Student: How can a binder cover exposed aromatic rings on a sheet while also satisfying the arginines and polar groups among them? That is the problem posed by this DUF6314 domain-containing protein from Actinomycetes.

The target sequence is: MCSVPDAVAYLVGRWSIDRTVIDELSGARGSFIGTAEFRRVGDELLEEESGEFEWGGVTNPASRSHRLVPRADGTADVLFADGRPFHDLDLRTGRWSTRHPCAADFYDGEFTVVSPDEWHLRWRVSGPAKTQLLTSVYRRIPPAGRPPIPAP

The starting minibinder, of 91 residues, is: MVELPVNPENLDLDEQVELLEEVGLLDRLDEYASAMPLPDGDPANFEFAVIDPDGREYQQVVAYYLDDGEVEVLSVTYYDPDGREAFRQER

Predicted starting complex, target first:
């Protein structure tokens, strides 16, 4: 568990994504392998995820984006691309739980910061016709060609 | 690769959606939406490799969102093999 006093400063940059999707009603599984880029745009971050989504033995490219609006206390609001609110984000203790209601469904998110270069996200979707679990591991992609810092 | 029964270039968005339904791609989007839960109104893109009756290949990008759990198509954009936008239809 790793404390993050400024969520936006932690997230900025590029991350690999390894995501598993489980449909708990049918037992079916899928995956998403890709990247997220969090870029500074004005006072916000623009998150763009893109990668390959596999389900039912078929793989297709998929992408989406979100906006992160920082607050003065080091937390952030996460918005959909059109500016509607999605959820809040507070990583200051290294762990955060949040909920987004969507029609008859609930999206319960759990964030865990593992290190300066790794964080996990779990979404549990529950509703009358769906029960799904999305488990994502984000690992920082360092800039190309940067030499390692020598030990003293 | 999905074979299209017609040239999609002159189809409007409603006709593009009918085309997606005819070739089974709307069912595939619905499957993805069920398996990759998106909150209502969160736009996403899915891509399909398609070929028209004249043998022209495209990467078809379908932008969509969920409205009360149902797929709503925002746009369909076709990119040629060089990655350039050939044409697009949107609401």
């Amino acid at each position: 568990m790793c404390s993050v006093p400024d969520a936006v400063a932690y997230l900025v940059g590029r991350w690999s994504i390894d995501r598993t999707v489980i449909d708990e009603l049918s037992g079916a599984r899928g995956s998403f392998i890709g990247t997220a880029e969090f870029r500074r745009v004005g006072d916000e971050l623009l998150e763009e995820e893109s990668g390959e989504f596999e389900w039912g033995g078929v793989t297709n490219p998929a992408s989406r984006s979100h906006r992160l609006v920082p607050r003065a206390d080091g937390t952030a609001d996460v918005l959909f691309a059109d500016g509607r609110p999605f959820h809040d984000l507070d990583l200051r203790t290294g762990r955060w739980s949040t909920r987004h209601p969507c029609a008859a469904d609930f999206y319960d998110g759990e964030f865990t910061v593992v290190s300066p270069d790794e964080w996990h996200l779990r979404w549990r979707v529950s509703g009358p016709a769906k029960t799904q679990l999305l488990t994502s591991v984000y690992r920082r992609i360092p800039p190309a060609g940067r030499p390692p810092i020598p030990a003293p | 690769m999905v074979e299209l029964p017609v040239n999609p270039e002159n189809l409007d968005l409603d006709e593009q959606v009918e085309l997606l339904e005819e070739v089974g791609l709307l069912d595939r989007l619905d499957e993805y939406a069920s398996a990759m839960p998106l909150p209502d109104g969160d736009p996403a893109n899915f891509e399909f490799a398609v070929i028209d009756p004249d043998g022209r290949e495209y990467q078809q990008v379908v932008a969509y969102y969920l409205d009360d759990g149902e797929v709503e198509v925002l746009s369909v954009t076709y990119y040629d093999p060089d990655g350039r936008e050939a044409f697009r239809q949107e609401r």

Tutor: Every structure and outcome here is a model's prediction, untested by experiment.

Student: Take R28V/P39A/E47Y. Binder R28 hydrogen-bonds to the backbone of target W55 and V58, P39 nestles among target aromatics, and E47 pairs backbones with target P61. Is affinity better than at the start?

Tutor: No, predicted affinity is poorer. No reliable bound arrangement emerges, so there are no new contacts to read, and no single mutation can be blamed.

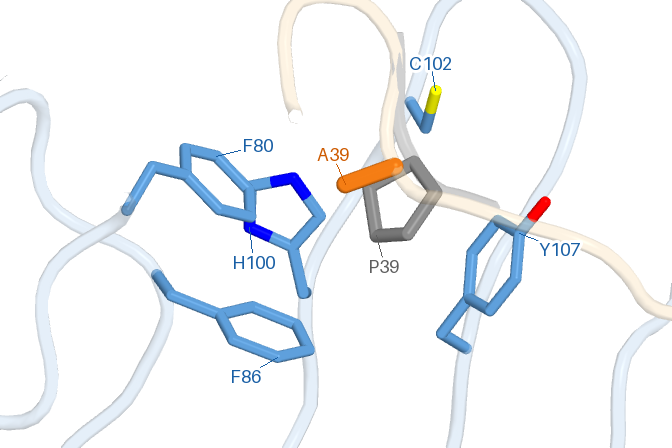
P39A is overlaid on the earlier pose near target F80, F86, H100 and Y107, with the old side chain gray, the new orange and target residues blue. Each close-up shows one of several predicted models, with close polar atoms joined by dashes; a bond that most other predictions lack is treated as absent in the text.

Student: Does R28G alone, removing that arginine's hydrogen bonds and its contact with target V58, make a weaker binder?

Tutor: Yes, a weaker one is predicted, with no dependable placement. The arginine probably anchors its helix to the target backbone, and glycine may also destabilize that helix.

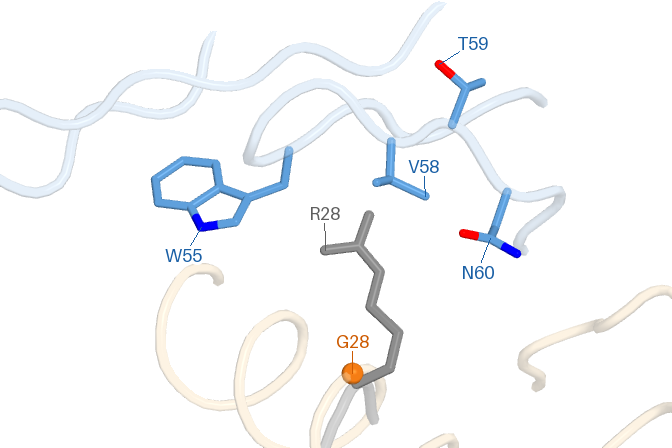
R28G is overlaid on the earlier pose near target W55, V58 and N60.

Student: Binder Y32 and A35 lie against target F53 and W55, while loop residue D42 forms a salt bridge with target R64. In which direction does Y32A/A35K/D42L push binding?

Tutor: Downward, in the model, and the docking is uncertain. Losing a ring, crowding the aromatics with lysine or removing the carboxylate could each contribute.

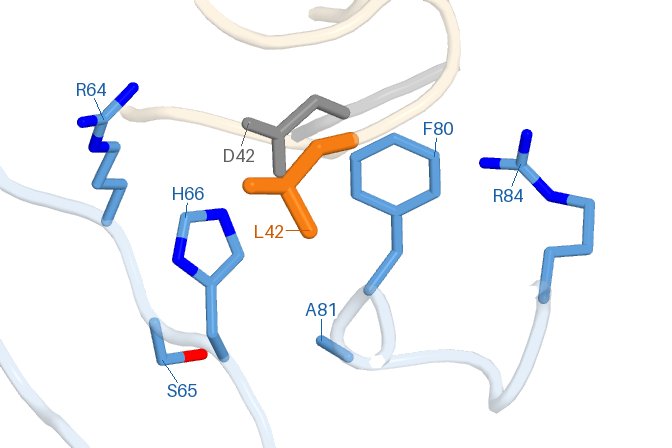
D42L is overlaid on the earlier pose near target R64, H66 and F80.

Student: Assess whether P39D/N45L/F48S damages binding. P39 touches target F80, F86, H100 and Y107, N45 hydrogen-bonds to target S63, and F48 rests on target N60.

Tutor: It does; computed binding suffers, and the contacts are unresolved. Burying aspartate among rings is plausibly costly, though its effect is not isolated.

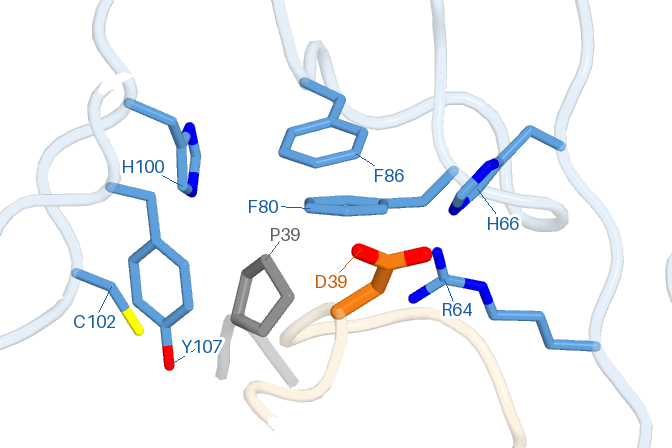
P39D is overlaid on the earlier pose near target F80, F86, H100 and Y107.

Student: Would A35E/P43Y/N45T lose grip? A35 meets target F53 and W55, P43 grazes target R64, and N45 pairs with target S63.

Tutor: Yes, its grip is expected to loosen. Without a trustworthy complex, one guess is that glutamate suits the aromatic surface poorly.

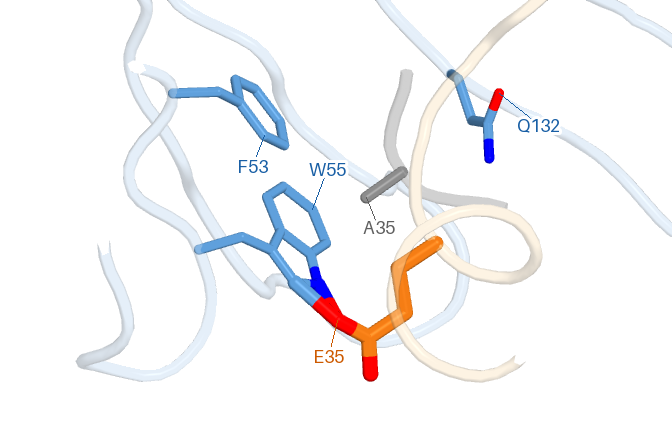
A35E is shown with target F53, W55 and Q132.

Student: Besides its salt bridge, D42 hydrogen-bonds to target H66 and touches target F80. Should D42P be considered a downgrade?

Tutor: Yes, a predicted downgrade, with no settled binding mode. Proline cannot replace the carboxylate's polar interactions and may distort the loop.

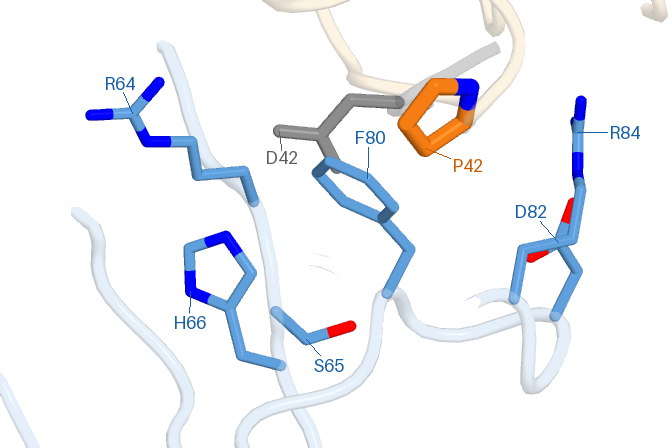
D42P is shown with target R64, H66 and F80.

Student: D42S/E47N/D68M changes that same aspartate, along with E47, beside target N60 and P61, and D68, which skims target A103. Does it improve affinity?

Tutor: No, modelled affinity is poorer, and the binder's position is unclear. This fits a preference for aspartate at 42, although the other mutations may matter.

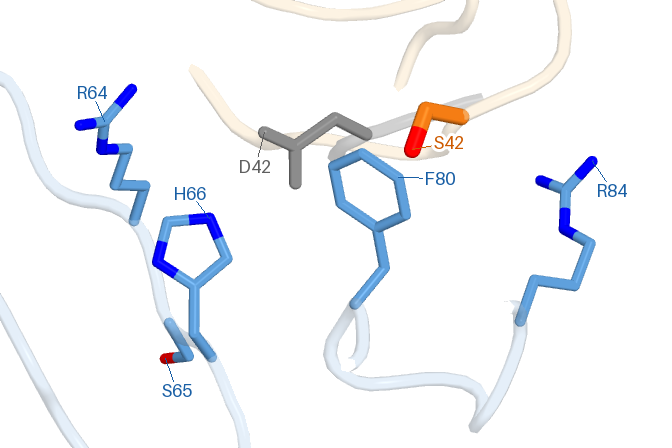
D42S is shown with target R64, H66 and F80.

Student: E31, in the binder's second helix, leans on target W55. Does E31M weaken binding?

Tutor: Yes, binding is predicted to weaken, and no convincing complex forms. Methionine would seem compatible with tryptophan, so the old contact does not explain this.

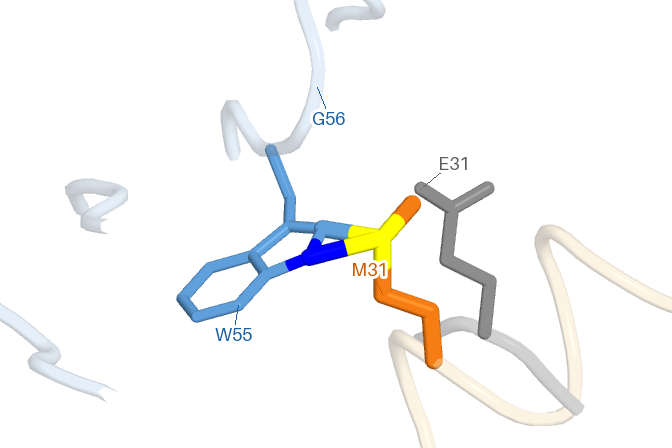
E31M is shown with target W55 and G56.

Student: Y32 covers target F53 and W55 and hydrogen-bonds to target N60. A44 brushes target S63 and R64, and Q59 just reaches target P61. Which way does Y32T/A44Q/Q59L move binding?

Tutor: Downward, by prediction, leaving the interface undefined. Losing the ring is a reasonable suspect, since the other two positions are peripheral.

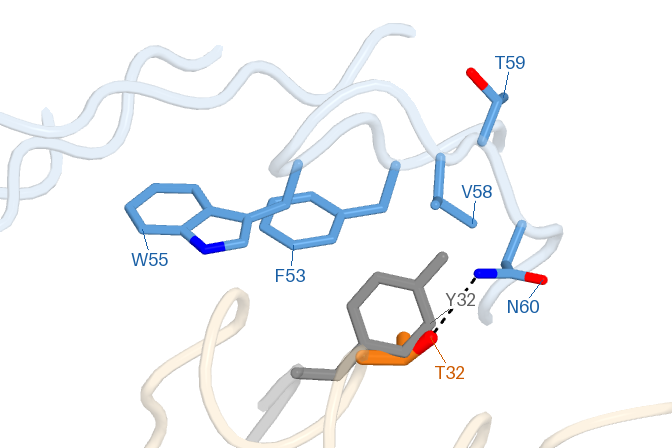
Y32T is shown with target F53, W55 and N60.

Student: Assess whether R28L/A35F/D40L harms binding. R28 holds the target backbone, A35 faces target F53 and W55, and D40 touches target C102 while its backbone bonds to target R84.

Tutor: It does; modelled binding suffers, with no credible placement. Leucine cannot supply arginine's hydrogen bonds, and phenylalanine may overfill alanine's space.

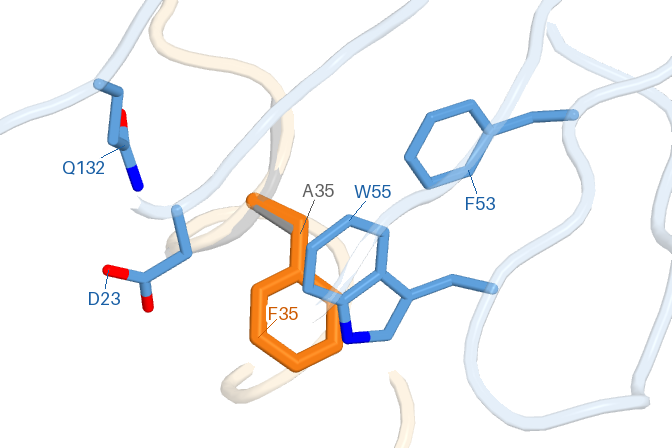
A35F is overlaid on the earlier pose near target F53, W55 and Q132.

Student: F46, on the binder's first strand, sits against target F53 and A62. If F46L were made, would it lose grip?

Tutor: No, its predicted grip tightens greatly, and this candidate replaces the start as the incumbent. L46 touches target N60 and A62 and leaves target F53. The smaller side chain may let the strand and neighboring helix settle better: binder R28 now also reaches target F53 and N60.

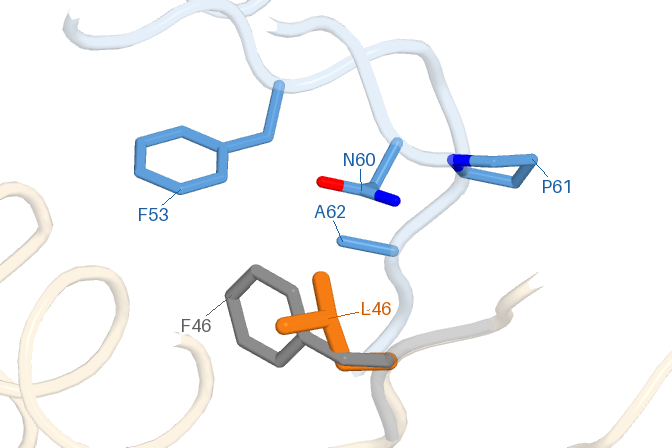
F46L is shown with target F53, N60, P61 and A62.

Student: With L46 in place, is E31Y/A35V/E47D a downgrade? The old residues contact target W55, target F53 and W55, and target N60 and P61, respectively.

Tutor: Yes, a large computed downgrade. Those contacts all persist, and Y31 even adds a hydrogen bond to target W55, so they do not explain it. Valine's poor fit to helices or aspartate's to strands might contribute.

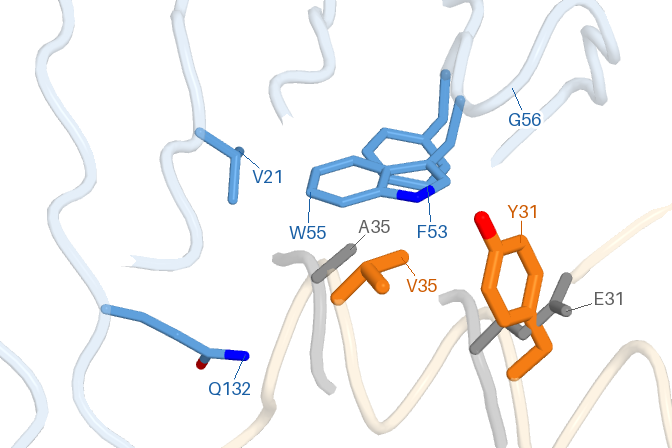
A35V and E31Y are shown with target F53, W55 and G56.

Student: P39 occupies the cluster of target F80, F86, H100 and Y107. Does P39L give better affinity than the incumbent has?

Tutor: No, poorer affinity is predicted. Leucine touches the same residues, which suggests that proline's compact shape or backbone rigidity matters beyond hydrophobicity.

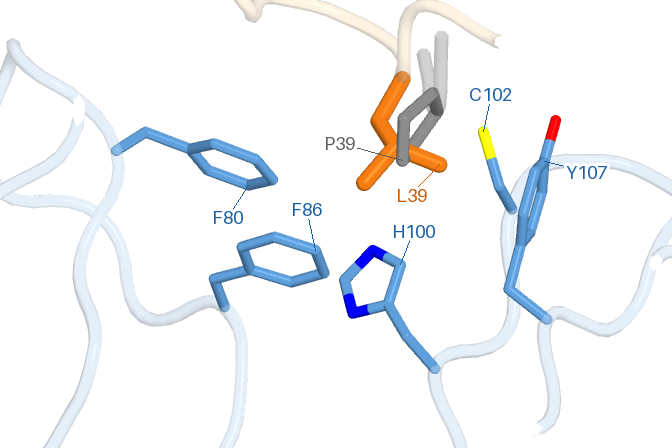
P39L is shown with target F80, F86, H100 and Y107.

Student: Does R28F/P37F/D40Y make a weaker binder? R28 hydrogen-bonds to target W55, V58 and N60, P37 lies on target Y107, V125, Q132 and L134, and D40 touches target C102.

Tutor: Yes, far weaker in the model. F28 touches target V58 and N60 without hydrogen bonds, F37 only grazes target L134, and Y40 stays on target C102. Binder N45 gains packing on target S63, but S34 loses its bond to target Q132, P39 leaves target H100, and F48 leaves target N60. Together, the bulky rings may displace the binder.

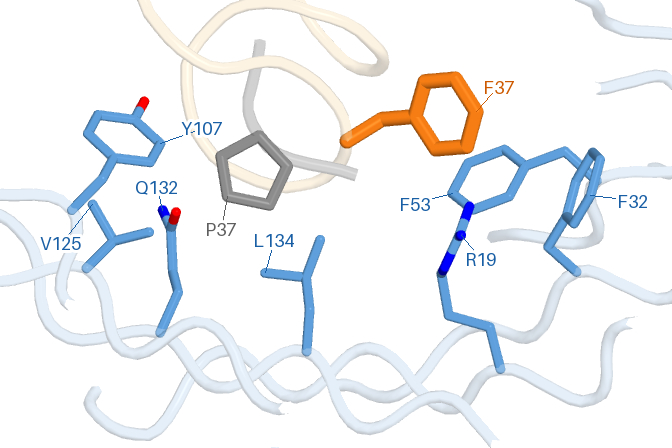
P37F is shown with target Y107, V125, Q132 and L134.

Student: M36 touches target F32, L46 meets target N60 and A62, and E47 pairs with target P61. Where does M36F/L46A/E47Q push binding?

Tutor: Sharply downward, by prediction, with no reliable geometry to inspect. Alanine may be too small at 46, but the other mutations could share the blame.

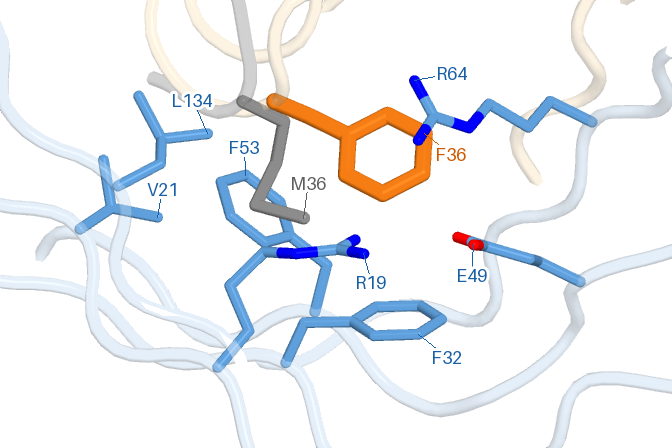
M36F is shown with target R19, F32, F53 and R64.

Student: Assess whether Y32F/M36E/P37G damages binding. In the incumbent, Y32 rests on target F53 and A62, M36 on target F32, and P37 on target Y107, V125, Q132 and L134.

Tutor: It doesn't; predicted binding improves, and this candidate becomes the incumbent. Binder F32 keeps the tyrosine's contacts, while E36 forms salt bridges with target R19 and R64 and touches target F53. G37 only skims proline's former partners. Binder S34 gains a hydrogen bond to target Q132, and D42 loses its bridge to target R64. The new charge pairing may outweigh the lost packing, but none of these mutations is assessed alone.

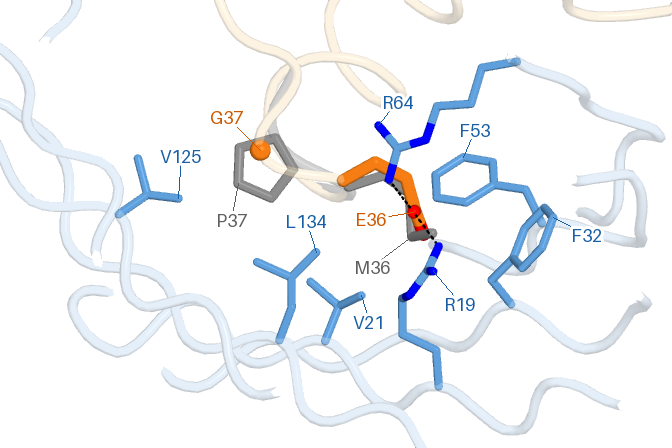
M36E and P37G are shown with target R19, F53, R64, V125 and L134.

Student: Which design is best overall?

Tutor: The one carrying Y32F/M36E/P37G/F46L, which has a confidently modelled interface and is predicted to bind far better than the start.

Its sequence is: MVELPVNPENLDLDEQVELLEEVGLLDRLDEFASAEGLPDGDPANLEFAVIDPDGREYQQVVAYYLDDGEVEVLSVTYYDPDGREAFRQER

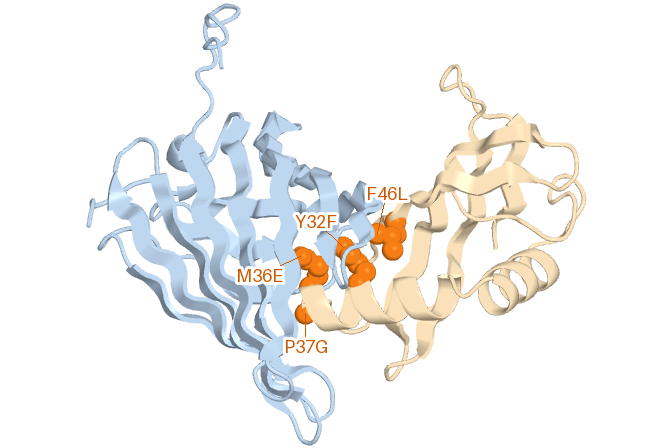
The final complex shows the target in pale blue and the binder in pale orange, with side chains that differ from the start as orange spheres.

Student: What does this target want from a binder?

Tutor: On the binder's strand, the predictions favor backbone pairing from N45 and E47 to target S63 and P61, with a medium-sized aliphatic residue between them. Leucine at 46 is the one gain traced to a single mutation.

On the helix, they favor R28 for hydrogen bonds to the target backbone and glutamate over methionine at 31. With support only from combined mutations, they also favor an aromatic ring at 32, a small residue at 35 against target F53 and W55, and a carboxylate at 36 facing target R19 and R64.

In the loop, they favor P39 in the aromatic cluster and D42 beside target H66, while glycine is tolerated at 37 alongside the helix mutations. They argue against replacing R28, P39 or D42 and, less certainly, against adding bulk at 35 or 37 or trimming 32 or 46 to alanine.